# Side-chain swaps in a minibinder for the arginine repressor

A phenylalanine set among leucine and methionine side chains marked the site on the target, the arginine repressor from Eubacteriales. A helical minibinder of 92 residues was modelled against this surface. All structures and binding effects described here were predicted by computation, and none was measured.

Target sequence: MNELEKENVKSRRQKKILELIRRQPIKTQTMLKEYLGPEGIHVTQATLSRDIREMNLIKGVNGEGYIQSGIISKHQISHRLFVLFSMAVRAVEQSGNVVVITCEPGMAASVCSFIDELGWNEIVGTIAGNNTIFVITREGTSYQLAEQFRNISS

Starting binder sequence: SAEVAARRLREAERRFQESLRRAEAEPGSFDFLLDAINDGEDVVVAIAEASPTGYFSPSALSSLLHFVLHSLLQVYLRYRRERERERERERE

Predicted starting complex, target first:
Amino acid sequence: MNELEKENVKSRRQKKILELIRRQPIKTQTMLKEYLGPEGIHVTQATLSRDIREMNLIKGVNGEGYIQSGIISKHQISHRLFVLFSMAVRAVEQSGNVVVITCEPGMAASVCSFIDELGWNEIVGTIAGNNTIFVITREGTSYQLAEQFRNISS
Amino acid sequence: SAEVAARRLREAERRFQESLRRAEAEPGSFDFLLDAINDGEDVVVAIAEASPTGYFSPSALSSLLHFVLHSLLQVYLRYRRERERERERERE
């Protein structure tokens, strides 16, 4: 699995973890795993332990369960922003070496700027209109890139 | 309830505006950037909770989402530029 695929799988899982802990108190890794199962996410305790560290989750006071601490490493910030920006993507298609990303109205420039800041080697260049981004990919990578953007945005 | 979800969204938005303002005022501060990201995530979650209640129009929620994401991108890019300038000064 290449770095883009690993990032997309992790992003989807961590997005769901964030939603779950903010919706209700989750007091243990076992509970978190149990809430993730019905969402179609099946992970080991080792993977959850790494997620907890990366998301800077700590147990809150007064029985609150997991909360996200305000102390977070710089390496985690781009990942957290990637998860948030995936929420602005409505559709992803590919044709040849082009990935076409349809965004919420007015969001394409911001999403495109963030994609550029990721620095992914598979991307040759990008251009954005009001709600559409064309991502020019290196030969043979467009299907993989499109699937990655699709999986995160779903 | 719809009223509870609406109250949570308004509170989350207010907190985000405050932390965003601080991050904009001091663009090299890791702590202020992190506060803005944390509060922005709270707004996004609150939007998801408020959306099915029908209390807010879909266009109002979409505009708020756009504001949060755009604002976070801008403070993140400013933070990165300030860190790059600091590294350049240290090399001189």
């Amino acid at each position: 699995m290449n770095e883009l695929e690993k990032e997309n799988v992790k992003s989807r899982r961590q997005k769901k973890i964030l939603e779950l802990i903010r919706r209700q108190p989750i007091k243990t890794q076992t509970m978190l795993k149990e809430y993730l199962g019905p969402e179609g996410i099946h992970v080991t305790q080792a993977t959850l332990s790494r997620d907890i560290r990366e998301m800077n989750l700590i147990k809150g006071v007064n029985g609150e369960g997991y909360i996200q601490s305000g102390i977070i490493s710089k390496h985690q910030i781009s990942h957290r922003l990637f998860v948030l920006f995936s929420m602005a993507v409505r559709a992803v298609e590919q044709s040849g070496n082009v990935v076409v990303i349809t965004c919420e109205p007015g969001m394409a420039a911001s999403v495109c700027s963030f994609i550029d800041e990721l620095g992914w080697n598979e991307i040759v260049g990008t251009i954005a209109g009001n709600n559409t981004i064309f991502v020019i990919t290196r030969e043979g990578t467009s299907y993989q890139l499109a699937e990655q953007f699709r999986n995160i945005s779903s | 309830s719809a009223e509870v979800a609406a109250r949570r969204l308004r509170e989350a938005e207010r907190r985000f505006q405050e932390s965003l303002r601080r991050a904009e005022a001091e663009p090299g501060s890791f702590d202020f950037l992190l506060d803005a990201i944390n509060d922005g995530e709270d707004v996004v979650v609150a939007i998801a909770e408020a959306s099915p209640t029908g209390y807010f129009s879909p266009s109002a929620l979409s505009s708020l989402l756009h504001f949060v994401l755009h604002s976070l991108l801008q403070v993140y890019l400013r933070y990165r530029r300030e860190r790059e300038r600091e590294r350049e000064r240290e090399r001189e």

At the start, binder helix 2 lay along target I72, I77, R80, L81, L84 and M87, while helix 3 covered the phenylalanine, F85, and its neighbours M107 and F114. Each candidate was made by swapping binder residues in the baseline, the best design up to that point.

## 1. V44->W + Y79->E

V44->W + Y79->E ranked worse than the starting design and was dropped. Binder V44 had rested against target L84 and M87, whereas binder Y79 had no lasting contact. The candidate could not be placed reliably on the target. Tryptophan may have been too large for the valine's position, but neither swap was tested alone.

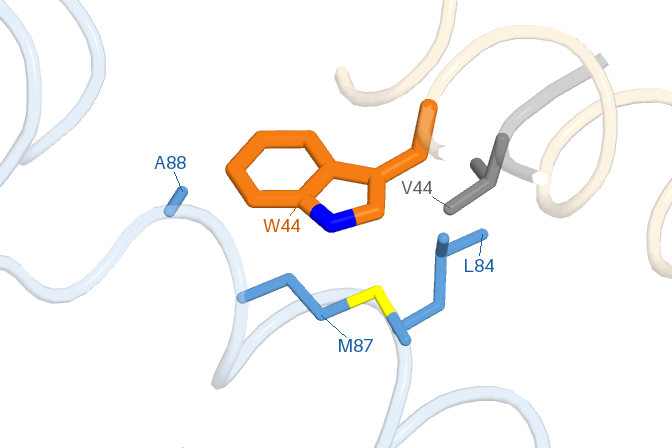
V44->W, with the old side chain in gray, the new one in orange, and target L84, M87 and A88 in blue. Each close-up shows one of several predicted models, with close polar atoms joined by dashes; the text counts only contacts that most of the models share.

## 2. Y76->H

Y76->H made the design less likely to bind, by the model, and was not kept. The tyrosine on helix 3 had leaned on target I77 and L81, and with histidine no dependable arrangement of the complex emerged. A smaller, more polar ring probably covered these aliphatic residues less well.

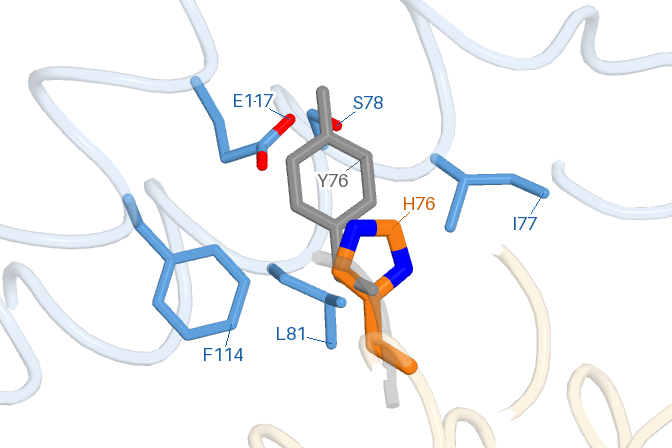
Y76->H beside target I77, L81, F114 and E117.

## 3. H70->F

H70->F ranked about level with the baseline, which stayed unchanged. Histidine and phenylalanine alike only grazed target S110 from helix 3, so the added hydrophobicity apparently found little surface to cover.

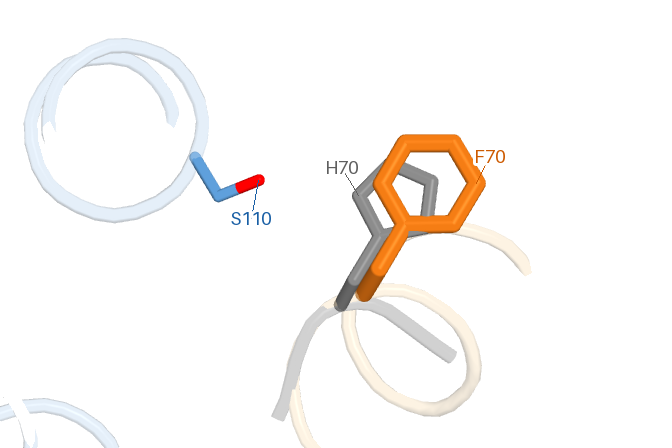
H70->F near target S110.

## 4. R15->N

R15->N was far superior by the score and became the baseline. The arginine on helix 1 had made no persistent contact, whereas asparagine lay against target Q45 and hydrogen-bonded to it. The binder also shifted: its R7 formed a salt bridge with target E34, its R8 met target T30 and M31, and its F30 left target I72.

A short amide can both donate and accept hydrogen bonds, which suits a glutamine partner. The size of the gain may also have reflected the wider engagement of helix 1.

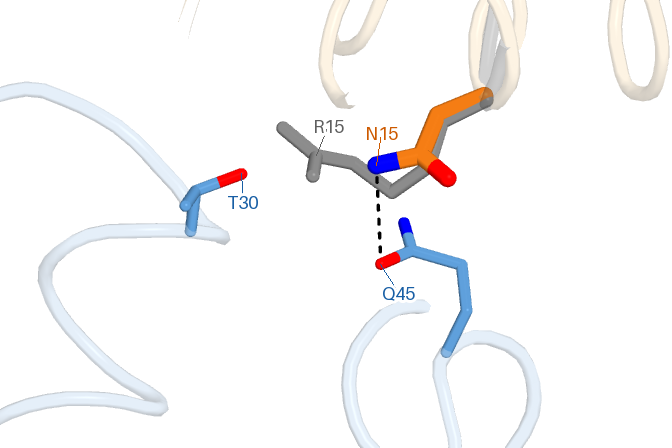
R15->N with target T30 and Q45, the old binder laid onto the new pose.

## 5. D39->E + A48->K

D39->E + A48->K was predicted to stabilize the complex, and both helix 2 swaps were carried forward. Binder D39 had hydrogen-bonded to target Q29, and the longer glutamate reached Q45 as well. Binder K48 lay against target M87, presumably through its aliphatic stem, where alanine had made no regular contact. Elsewhere, binder D42 gained a hydrogen bond to target Y66, and binder Y76 lost touch with target I77. Either swap, or both, could have supplied the gain.

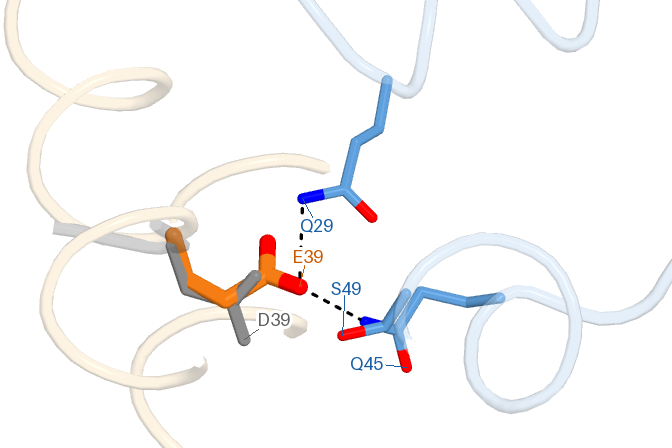
D39->E near target Q29, Q45 and S49.

## 6. L69->S

With L69->S the design ranked far worse, so leucine was retained. From helix 3 it had contacted target L84, F85 and M107. Serine kept F85 and M107 but no longer reached L84, and binder Y76 replaced binder L77 against target E117. A small hydroxyl side chain probably left this hydrophobic patch underfilled and was costly to bury.

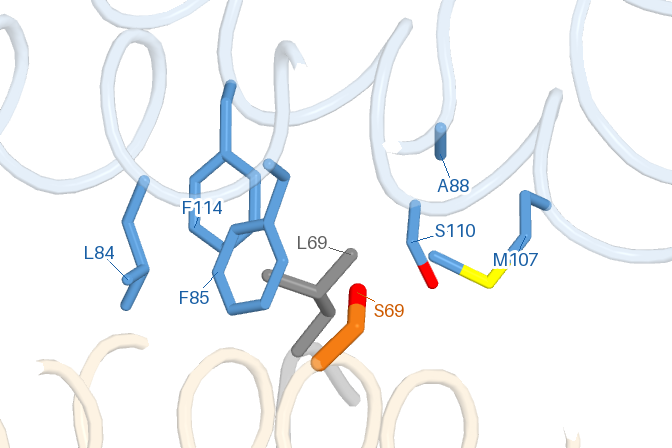
L69->S among target L84, F85, M107 and F114.

## 7. R8->S + D31->Q

By the model, R8->S + D31->Q was much less likely to bind, and the baseline stood. Binder R8 had touched target T30 and paired with E34, and serine did neither. Binder D31 on helix 2 had formed a salt bridge with target R53, while glutamine, in a shifted complex, merely brushed target R22, I67 and Q68. Binder R7, E11 and N15 also lost contacts, suggesting that helix 1 had loosened, although the effects of the swaps could not be separated.

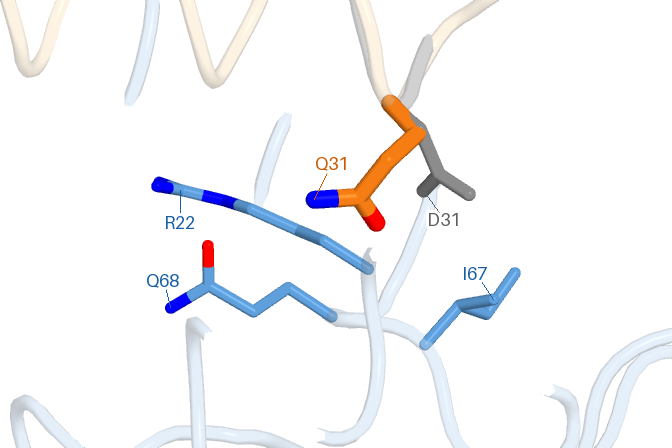
D31->Q with target R22, I67 and Q68, the old binder superimposed on the new pose.

## 8. F30->E + E49->A + L73->F

F30->E + E49->A + L73->F proved far inferior by the score and was discarded. Binder E30 still lay against target I77, putting a charge where an aromatic ring had met a hydrophobic side chain. Binder A49 gave up only glancing contacts with target K27 and M31. Binder F73 reached target F85 and S113 in addition to the leucine's partner, F114.

Elsewhere, binder L34 moved from target R53 and I72 to I77. The charge beside I77 was a plausible cause of the loss, but no swap was isolated.

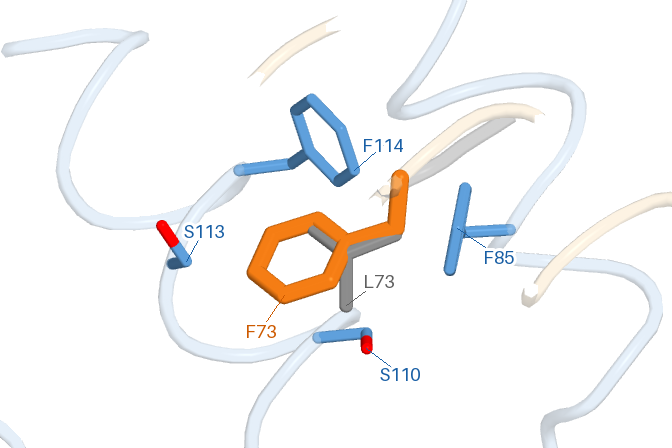
L73->F with target F85, S110, S113 and F114, the old binder laid onto the new pose.

## 9. D31->N

D31->N was predicted to leave the stability of the complex about the same, and the baseline kept aspartate. Asparagine lost the salt bridge with target R53 but still rested against that side chain. The negative charge at this position therefore seemed dispensable.

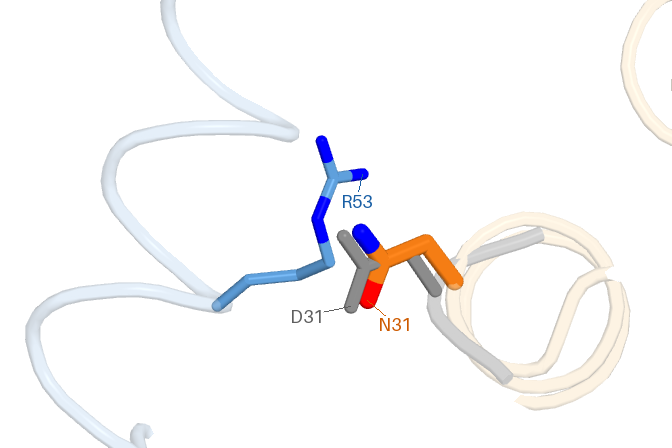
D31->N beside target R53.

## 10. N38->M + E41->Y

N38->M + E41->Y was predicted to destabilize the complex severely and was rejected. Both original helix 2 residues had engaged target R80, N38 by a hydrogen bond and E41 by a salt bridge. In the repositioned binder, M38 met target R12 and K15, while Y41 met target L4 and N8 and kept the contact with L84. The salt bridges from helix 1 to target E34 also disappeared. Removing the polar partners of target R80 probably cost the binder an anchor, though the share of each swap was unknown.

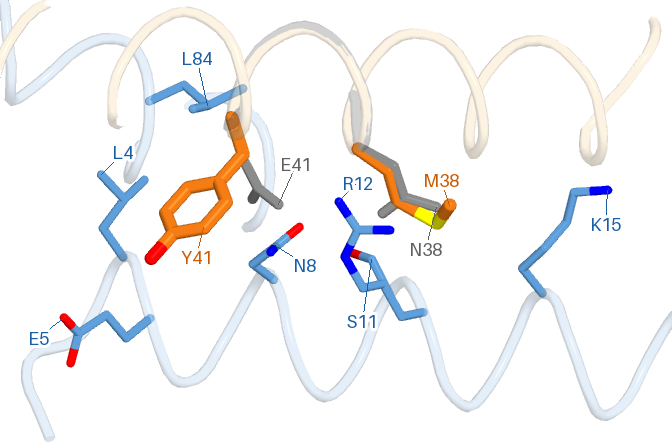
N38->M + E41->Y with target L4, N8, R12, K15 and L84, the old binder overlaid on the new pose.

## 11. D31->N + L73->Y + R80->E

D31->N + L73->Y + R80->E ranked better, and all three swaps entered the baseline. Binder N31 again stayed against target R53 without a salt bridge. Where leucine had touched only target F114, binder Y73 also covered F85, S110 and S113, a mix of aromatic and hydroxyl groups suited to tyrosine. Reversing the charge at binder position 80 moved its salt bridge from target E117 to K74.

Binder Y76 gained a hydrogen bond to target E117 and binder L72 reached target F85, while binder D42 and H66 parted from target Y66 and M107, respectively. Because D31->N alone had been neutral, the gain probably came from one or both helix 3 swaps.

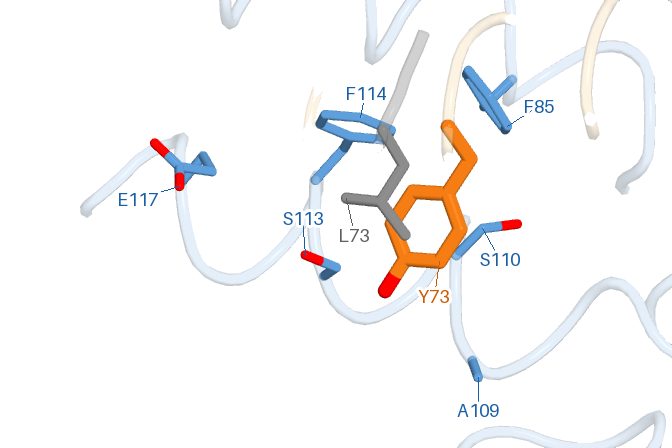
L73->Y among target F85, S110, S113 and F114.

## 12. R8->Q + N31->W + Y76->W

R8->Q + N31->W + Y76->W left the design far less likely to bind, by the model, and was set aside. Binder Q8 replaced the salt bridge to target E34 with a hydrogen bond and lost T30. Binder W31 still touched target R53, but binder L34 and D35 no longer lay against it. Binder W76 kept target L81 and F114 while losing K74 and E117, including the tyrosine's hydrogen bond. Weaker polar pairing and crowding around target R53 could each have contributed.

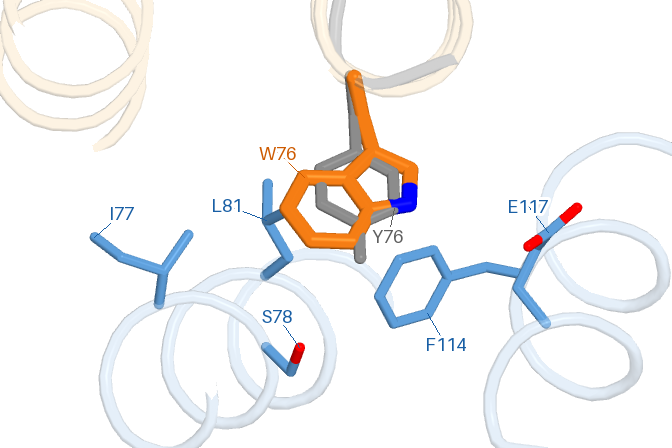
Y76->W with target I77, L81, F114 and E117, the old binder laid onto the new pose.

## 13. A46->E

A46->E was roughly equal by the score and was not adopted. Alanine on helix 2 had no consistent partner, whereas glutamate touched target T28 and hydrogen-bonded to it. The new contact brought no evident benefit, perhaps because it merely replaced interactions with water.

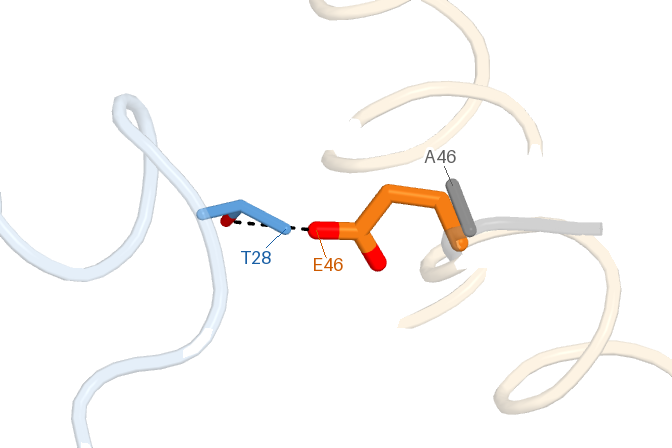
A46->E beside target T28.

## 14. N15->Q + R22->L

The candidate with N15->Q + R22->L ranked far worse and was dropped. Binder N15 had lain against target Q45, which binder R22 had only skimmed, and neither replacement held a contact. The binder shifted, its R8 and E11 left target T30, and the salt bridge from R8 to target E34 broke. Together with candidate 4, this suggested that position 15 favored a short side chain, although a contribution from R22->L could not be excluded.

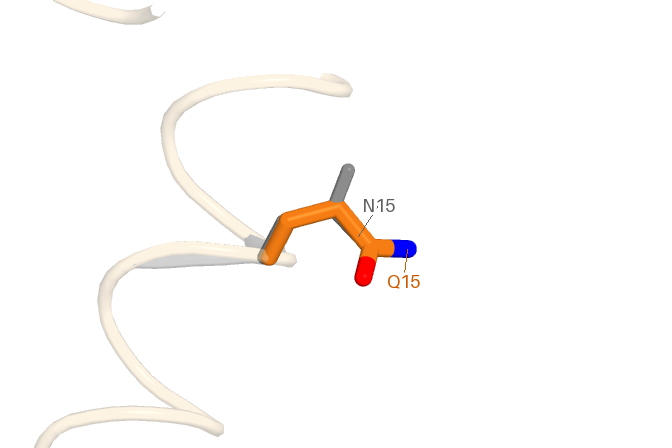
N15->Q, with the old binder laid onto the new pose and no target residue close enough to be drawn.

## 15. D35->E

D35->E was predicted to destabilize the complex greatly, so aspartate stayed. On helix 2 it had hydrogen-bonded to target S49 and lain against R53 in a salt bridge. Glutamate held none of these contacts, and binder E11 and L34 lost target T30 and R53, respectively. Since the charge was unchanged, the extra methylene probably carried the carboxylate out of a closely fitted position.

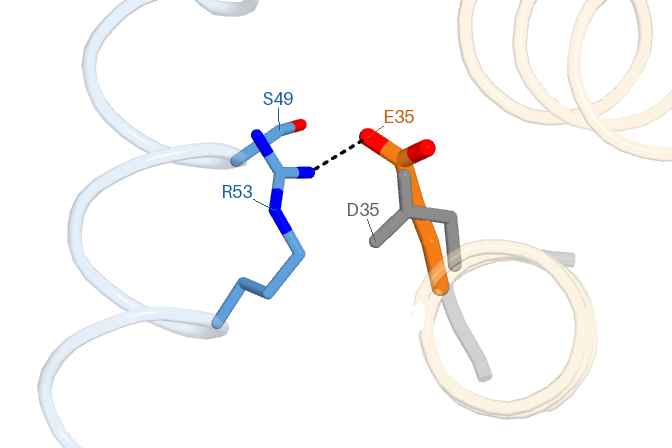
D35->E near target S49 and R53.

## 16. D42->E + L69->I

D42->E + L69->I was much inferior by the score and was not kept. Binder D42 on helix 2 had touched target T28, hydrogen-bonded to the backbone of Q29 and paired with K59, all of which glutamate lost. Binder I69 retained target F85 and M107 but, like serine earlier, lost L84. The complex shifted, breaking the salt bridges from helix 1 to target K33 and E34. Both swaps preserved chemical character, so altered length or branching was the likely cause.

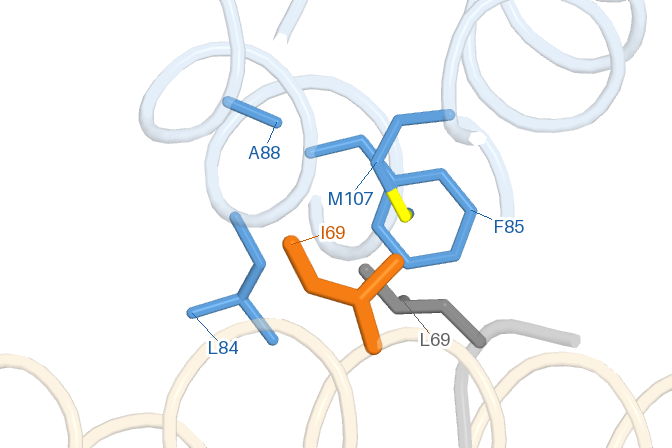
L69->I among target L84, F85, A88 and M107.

## The best design

Candidate 11 was the best overall and ranked far better than the start, with a confidently predicted interface. It carried R15->N + D31->N + D39->E + A48->K + L73->Y + R80->E.

Final binder sequence: SAEVAARRLREAERNFQESLRRAEAEPGSFNFLLDAINEGEDVVVAIKEASPTGYFSPSALSSLLHFVLHSLYQVYLRYERERERERERERE

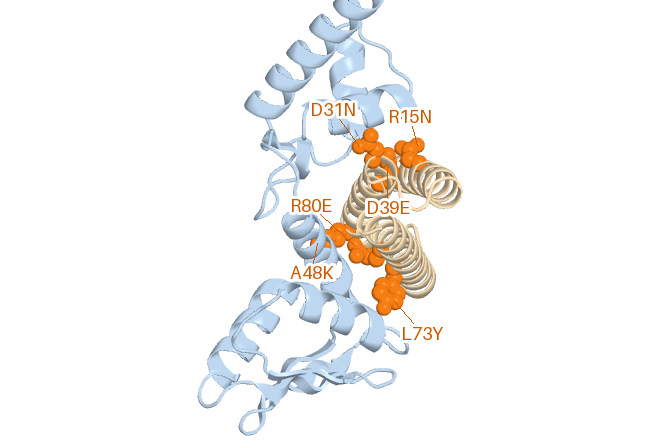
The final complex, with the target in pale blue, the binder in pale orange and the side chains that differ from the start as orange spheres.

## What the predictions favored

On helix 3, the predictions favored leucine at binder position 69 against target L84, F85 and M107. They also favored tyrosine at binder position 76, where it could cover hydrophobic surface and hydrogen-bond to target E117. Binder Y73 over target F85 and F114, and binder E80 opposite target K74, were supported only in combination.

On helix 2, the preferred designs matched polar partners in both chemistry and reach. Binder position 35 called for aspartate at target S49 and R53, and position 42 probably did so at target Q29 and K59. Binder N38 and E41 engaged target R80, while the jointly introduced E39 and K48 reached target Q45 and M87. Binder position 31 accepted aspartate or asparagine, and the nonpolar binder residues F30, I37 and V44 covered target I77, L81, L84 and M87.

On helix 1, asparagine at binder position 15, facing target Q45, gave the clearest predicted gain. Binder R8 and E11 complemented the charges of target E34 and K33.

The predictions argued against small polar residues on the hydrophobic patch, against lengthening side chains that already fitted and, less directly, against added bulk at binder position 44 or charge at position 30. Changes at the margins, at binder positions 46 and 70, offered no predicted advantage.